Reading a nanobody interface on NlpE

An asparagine in a loop of the target offers both its side chain and its backbone to a nanobody's hydrogen bonds. The target is the copper resistance protein NlpE from Emticicia, possibly just one domain of it.

The target sequence is: MKNTMLILILSFAYFVAYSQKGGVENEPYSTTSSKPFPSGKDVYGIFEGRGACQELAAVLKREVSADCYKTKWSLYLYQNPDTQAPATYVLEGSFYRQAIRKGNWRMTKGTKSDPDDIVFELEADNQQTIYLMKGDDNVLFFLDNDKNILTGNEHFNYTLNRVQKKLVE

The starting nanobody is: QVQLQESGGGLVQAGGSLRLSCKASGITFSDSNMTWYRQAPGKERELVALISSSGFTFTVDSVKGRFTISRDNVQNTVYLEMNNLKPEDTAVYYCNAFDLGSDGEYWGQGTQVTVSS

In silico complex, binder last:
Amino acid sequence: MKNTMLILILSFAYFVAYSQKGGVENEPYSTTSSKPFPSGKDVYGIFEGRGACQELAAVLKREVSADCYKTKWSLYLYQNPDTQAPATYVLEGSFYRQAIRKGNWRMTKGTKSDPDDIVFELEADNQQTIYLMKGDDNVLFFLDNDKNILTGNEHFNYTLNRVQKKLVE
Amino acid sequence: QVQLQESGGGLVQAGGSLRLSCKASGITFSDSNMTWYRQAPGKERELVALISSSGFTFTVDSVKGRFTISRDNVQNTVYLEMNNLKPEDTAVYYCNAFDLGSDGEYWGQGTQVTVSS
Repeated sequence: MKNTMLILILSFAYFVAYSQKGGVENEPYSTTSSKPFPSGKDVYGIFEGRGACQELAAVLKREVSADCYKTKWSLYLYQNPDTQAPATYVLEGSFYRQAIRKGNWRMTKGTKSDPDDIVFELEADNQQTIYLMKGDDNVLFFLDNDKNILTGNEHFNYTLNRVQKKLVE
Repeated sequence: QVQLQESGGGLVQAGGSLRLSCKASGITFSDSNMTWYRQAPGKERELVALISSSGFTFTVDSVKGRFTISRDNVQNTVYLEMNNLKPEDTAVYYCNAFDLGSDGEYWGQGTQVTVSS
């Protein structure tokens, strides 16, 4: 295997970038190790999660490569610091690496299972609205366009989990 | 090293009960969202129940009222109490952790639950 040593080097850098710290390849767009999460009263929360690429692409009415198998998302939810009313959001990651998804979000009520569930609606111009059920302050669940909870597939769970980075390195 | 170790699976008659455990090490357990998944033969893995770091619980409709998730932050263990088991509950049950402090996601190896009719 002529690429064994290169694979090891790339695998090491790959692990470092995923596990955080020593992310050297992230210098101009440094890995998360050099870019702290936003904080303050205007931040409702920051969430990360994964999902099955083909299923989420279908929900969002997007075309994706046949070999896309997982998504990785970072969701930034902002609020009015005085009223705590929902304001803007930023969604980065799979589907949005070239054009970060931005817009307004709001809280509504009702999933297919329970009319009292709190639902976050993430709007963006000319794009399918993303629906999330609020579990609590620490977890959100992906919903399909009929507001059914996406419960997972062979490898992925459809949750977004709050990220609590207080210290970076 | 992060480890999630499931236990408590086995063979049980329909209508019976089992309690699954998942003991975690190498994560900040009290600051982790813990989830049980299952995968039946020939089916996709599906979420069964979640308990957040703050104690919020969610259970899918197919097992609501029969399965209960709980956690013990002293023992670093999440539980799935399964009652009134049915043959369609037969699956490998997997523990999943998301460590909110480190942003790490981890899976256990799974434990088999078989419900005979």

Every structure and binding outcome here is a computational estimate, and none has been measured. Residues are numbered sequentially along each chain, without an antibody numbering scheme. That loop asparagine is the target's Asn138, and nearby strands carry Val139, Phe141 and Asn161. Each candidate makes replacements in the baseline, the best design so far, and is compared with it.

If we swap in F56L/F98Y, does the binder hold the target any differently? Its Phe56, in CDR2, rests on the target's Gly135, Asp136, Val139 and Phe141, while Phe98, in CDR3, lies against Asn161. Yes, it is predicted to lose much of its hold. No reliable pose emerges. Leucine may cover the patch less well than a ring, but either replacement could be responsible.

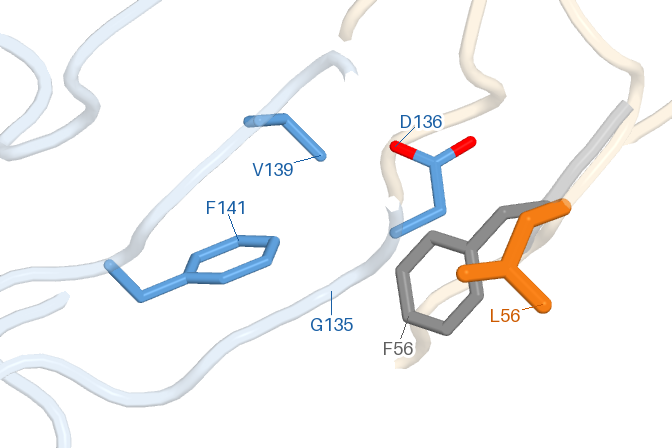
F56L is overlaid on the baseline pose near Gly135, Asp136, Val139 and Phe141, with the old side chain gray, the new one orange and target residues blue. These views use one predicted model apiece and draw its polar contacts as dashes; only those that persist from model to model count as bonds in the text.

What happens to affinity with N33L/S54L? The binder's Asn33, in CDR1, hydrogen-bonds to the target's Asn161 and the backbone of Asn138, and Ser54, in CDR2, also bonds to Asn138. Predicted affinity falls sharply. The model cannot place this candidate with confidence. Leucine side chains form no hydrogen bonds, so the polar network probably suffers.

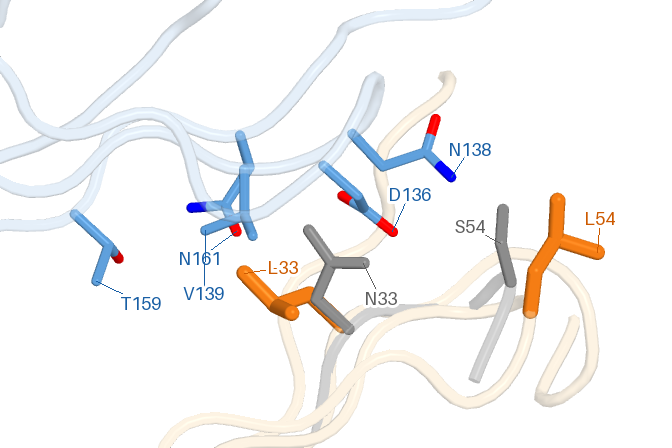
N33L/S54L is overlaid on the baseline pose near the target's Asp136, Asn138 and Asn161.

Is N33L/F98S a good idea or a bad one for binding? The binder's Asn33 links the target's Asn138 and Asn161, and Phe98 also touches Asn161. A very bad one, by the prediction. The pose is again uncertain. Losing both a polar group and a ring around Asn161 could explain it, though their shares cannot be separated.

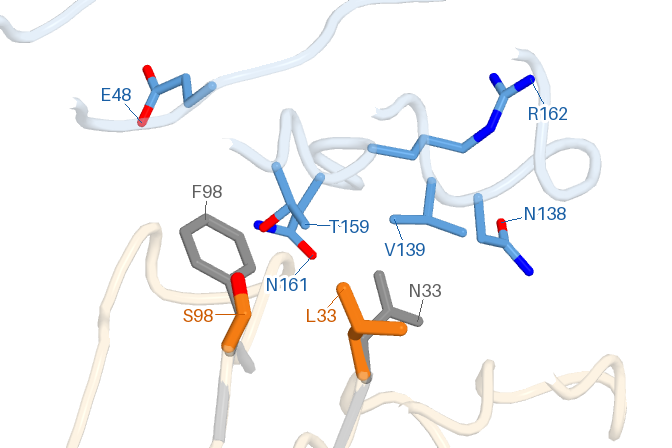
N33L/F98S is overlaid on the baseline pose near the target's Glu48, Asn138 and Asn161.

Would N33Y alone compromise the hold? It replaces the amide that bonds to the target's Asn138 backbone and Asn161. Yes, the predicted loss is large. With no trustworthy pose, we can only infer that this position needs asparagine's compact geometry, which neither leucine nor tyrosine reproduces.

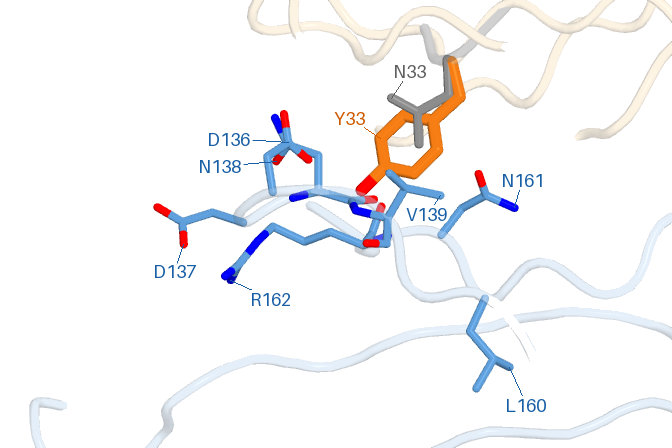
N33Y is overlaid on the baseline pose near the target's Asn138, Val139 and Asn161.

Does L100W/E105R change the binder's grip? In CDR3, Leu100 touches the target's Asn138, Asn161, Arg162 and Gln164, and shares a backbone-to-backbone hydrogen bond with Gln164. The binder's Glu105 forms a salt bridge with the target's Arg50 and bonds to Asn157. Yes, the modelled grip is far weaker. No dependable pose results. Arginine facing Arg50 would turn attraction into repulsion, and tryptophan may be too bulky.

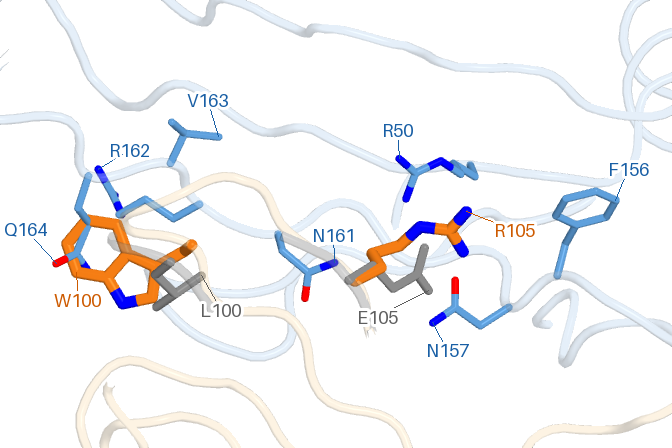
L100W/E105R is overlaid on the baseline pose near the target's Arg50, Asn157, Arg162 and Gln164.

How does affinity respond to S53D/L100T? The binder's Ser53, in CDR2, hydrogen-bonds to the target's Asn138, and Leu100 nestles among Asn138, Asn161, Arg162 and Gln164. Computed affinity falls. The placement is unresolved. Aspartate may disturb the serine's bond, or short, branched threonine may fill too little of the space.

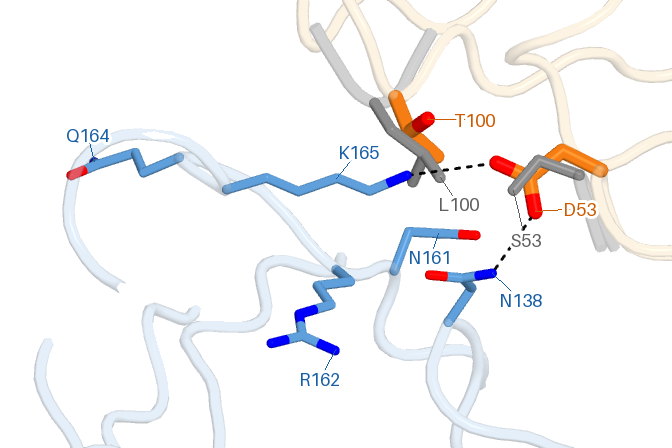
S53D/L100T is shown near the target's Asn138, Asn161, Arg162 and Gln164.

Is L100M/G101I good or bad for binding? The binder's Leu100 sits in that same niche, while neighboring Gly101 only grazes the target's Lys165. Very good, as predicted affinity rises greatly, and this candidate becomes the baseline. The pose shifts. Met100 keeps contact with Asn138 and Arg162, along with the backbone bond to Gln164, and Ile101 now leans on Gln164. Flexible methionine and the added surface of isoleucine plausibly improve the fit, but neither can be credited alone.

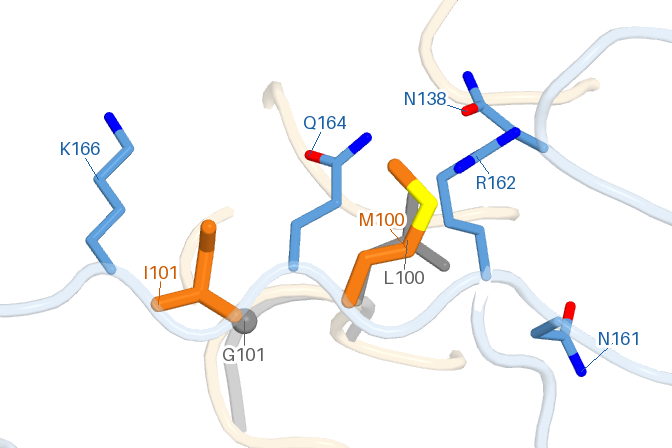
L100M/G101I is shown near the target's Asn138, Arg162 and Gln164.

Would S53M/I101V weaken the hold? The binder's Ser53 bonds to the target's Asn138, and Ile101 rests on Gln164. Yes, severely, in the model. Met53 touches Asn138 without the hydrogen bond, and the shorter Val101 hardly reaches Gln164 or Lys165. Either loss could contribute.

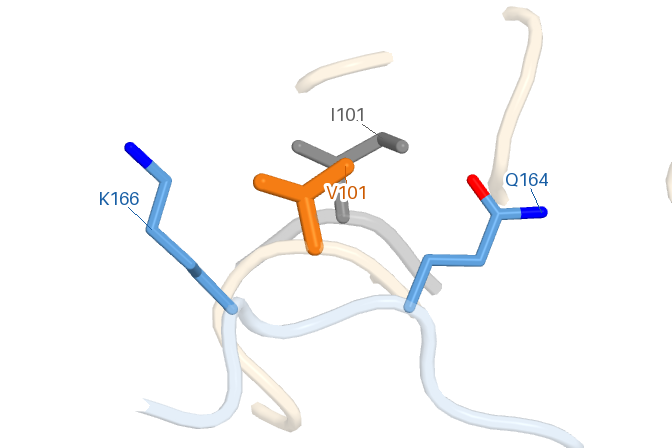
I101V is shown beside the target's Gln164 and Lys166.

If we swap in L50Y, does the binder hold on differently? Its Leu50, in CDR2, lies against the target's Val139 and Phe141. Yes, the expected hold is much poorer. There is no convincing pose to inspect, but this hydrophobic spot may lack room for a rigid ring and its hydroxyl.

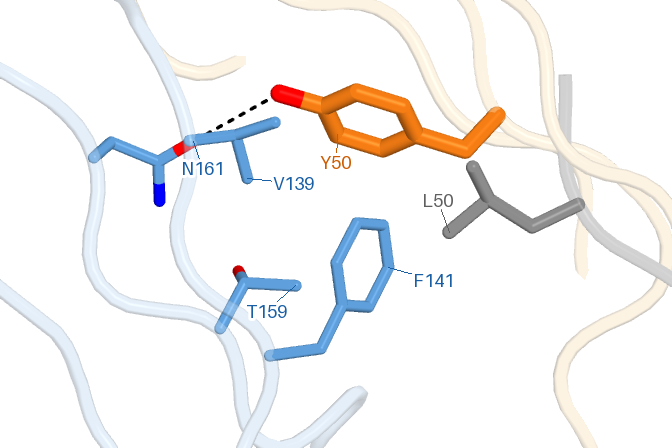
L50Y is shown near the target's Val139, Phe141, Thr159 and Asn161.

What does N33R/D103L do to affinity? The binder's Asn33 bonds to the target's Asn138 and Asn161. Its Asp103, in CDR3, touches the target's Val163 and pairs with Lys165, but sits near the like-charged Glu48. Predicted affinity drops steeply. The pose is undetermined. Long arginine probably cannot mimic Asn33, in keeping with the earlier replacements there, and the effect of Leu103 remains unknown.

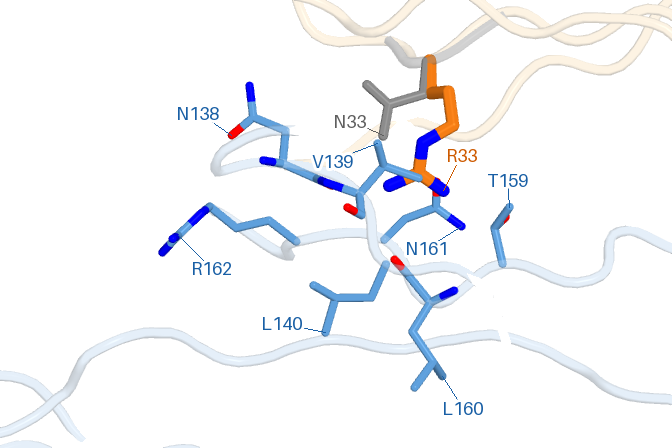
N33R is overlaid on the baseline pose near the target's Asn138, Asn161 and Arg162.

Is F56L by itself a good idea? The binder's Phe56 spans the target's Gly135, Asp136, Val139 and Phe141. No, modelled binding drops heavily. Leu56 keeps Gly135 and Asp136 but loses Val139 and Phe141, and a new contact between the binder's Glu44 and the target's Tyr69 does not compensate. A ring seems necessary to reach the hydrophobic side of the patch.

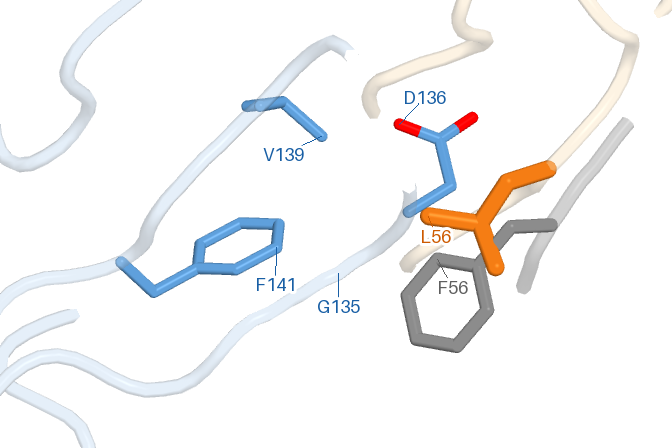
F56L is shown beside the target's Gly135, Asp136, Val139 and Phe141.

Would F58Y/F98Y compromise the hold? In this baseline, Phe58 in CDR2 touches the target's Met133, Phe141 and Ile149, and Phe98 touches Asn161 and Val163. Yes, the hold is predicted to loosen. Tyr58 loses Met133 and Tyr98 loses Val163. One or both hydroxyls may push their rings off these nonpolar neighbors.

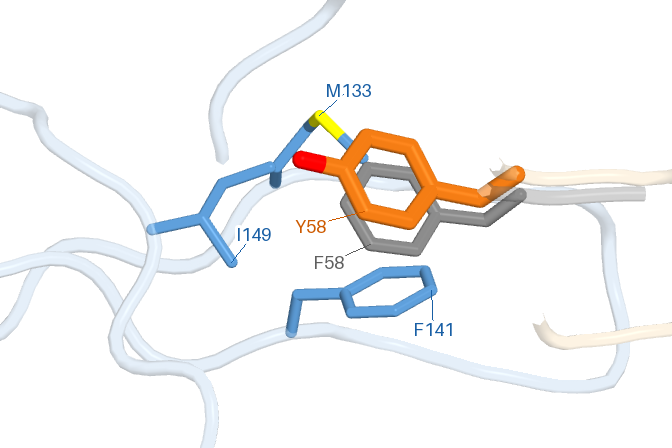
F58Y is shown beside the target's Met133, Phe141 and Ile149.

Does F98H/M100Y alter the grip? The binder's Phe98 meets the target's Asn161 and Val163, while Met100 touches Asn138 and Arg162 and bonds through its backbone to Gln164. Yes, the computed grip is far weaker. The model finds no secure pose. Histidine offers less nonpolar surface, and tyrosine may crowd position 100, as tryptophan might have done.

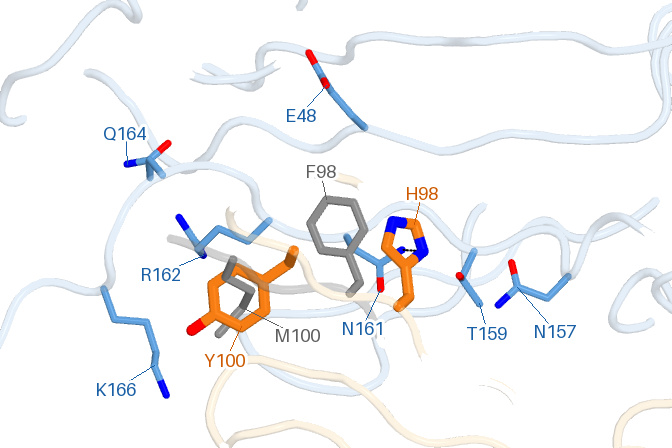
F98H/M100Y is shown near the target's Glu48, Asn161, Arg162 and Gln164.

What happens to affinity with F56Y? The binder's Phe56 covers the target's Gly135, Asp136, Val139 and Phe141. Predicted affinity rises, and this candidate becomes the baseline. Tyr56 keeps the same partners, consistent with the need for a ring. No new hydrogen bond appears, so the contacts do not explain the gain.

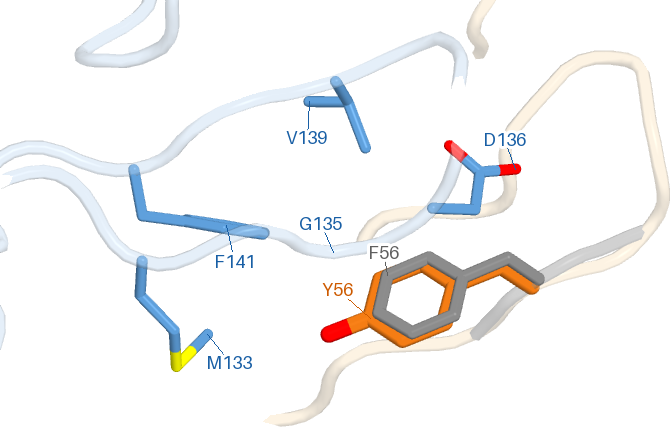
F56Y is shown near the target's Gly135, Asp136, Val139 and Phe141.

Is M100Q/D103G good or bad for binding? The binder's Met100 touches the target's Asn138 and Arg162 and has the backbone bond to Gln164, while Asp103 rests on Val163 near the negative Glu48. Good, since expected affinity rises, and both replacements are kept. The pose shifts. Gln100 preserves those contacts and adds hydrogen bonds to Asn138 and the Arg162 backbone, while Gly103 only brushes Glu48 and Val163. An amide suited to this polar niche and relief of charge repulsion may each help, though neither is tested alone.

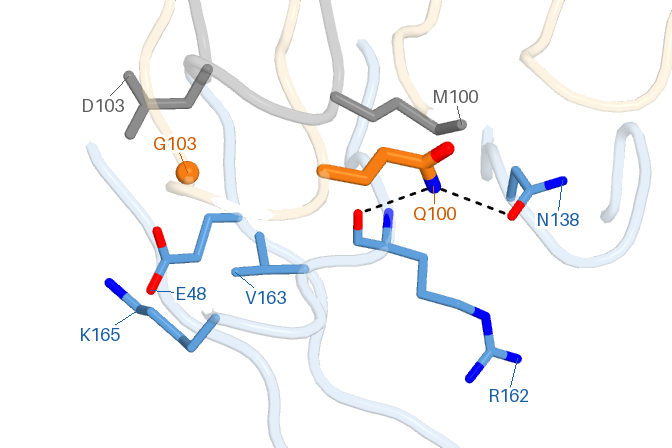
M100Q/D103G is shown near the target's Glu48, Asn138, Arg162 and Val163.

That candidate is the best overall. It differs from the start by F56Y/L100Q/G101I/D103G, has a confidently modelled interface and is predicted to bind far better.

Its sequence is: QVQLQESGGGLVQAGGSLRLSCKASGITFSDSNMTWYRQAPGKERELVALISSSGYTFTVDSVKGRFTISRDNVQNTVYLEMNNLKPEDTAVYYCNAFDQISGGEYWGQGTQVTVSS

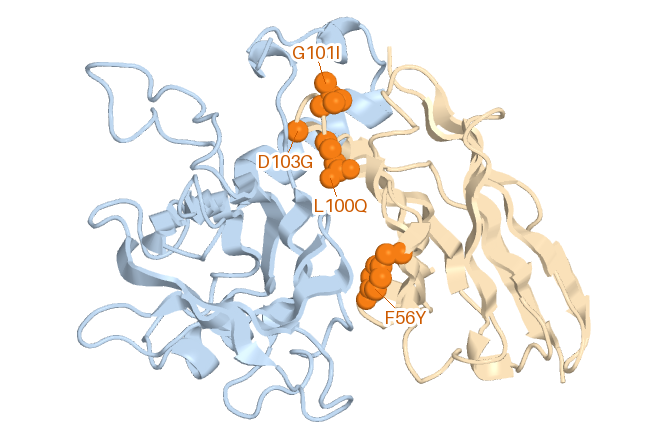
The final complex shows the target in pale blue and the binder in pale orange, with side chains that differ from the start as orange spheres.

Around the target's Asn138, the predictions favor compact hydrogen-bonding side chains on the binder: Asn33, Ser53 and Ser54, with Ser52 bonding to nearby Asp136. Over the hydrophobic patch around the target's Val139 and Phe141, they favor Leu50, Phe58 and a ring at 56, preferably tyrosine. In CDR3 they favor Phe98 against the target's Asn161 and Val163, a flexible side chain such as glutamine at 100, isoleucine at 101 against Gln164, glycine at 103 near Glu48, and Glu105 opposite Arg50.

The clearest things to avoid, each tested alone, are tyrosine at binder position 33 or 50 and leucine at 56. Paired replacements also suggest, less firmly, avoiding rings at 100, a positive charge at 105, and any loss of Phe58, Phe98 or the serines that meet the target's Asn138.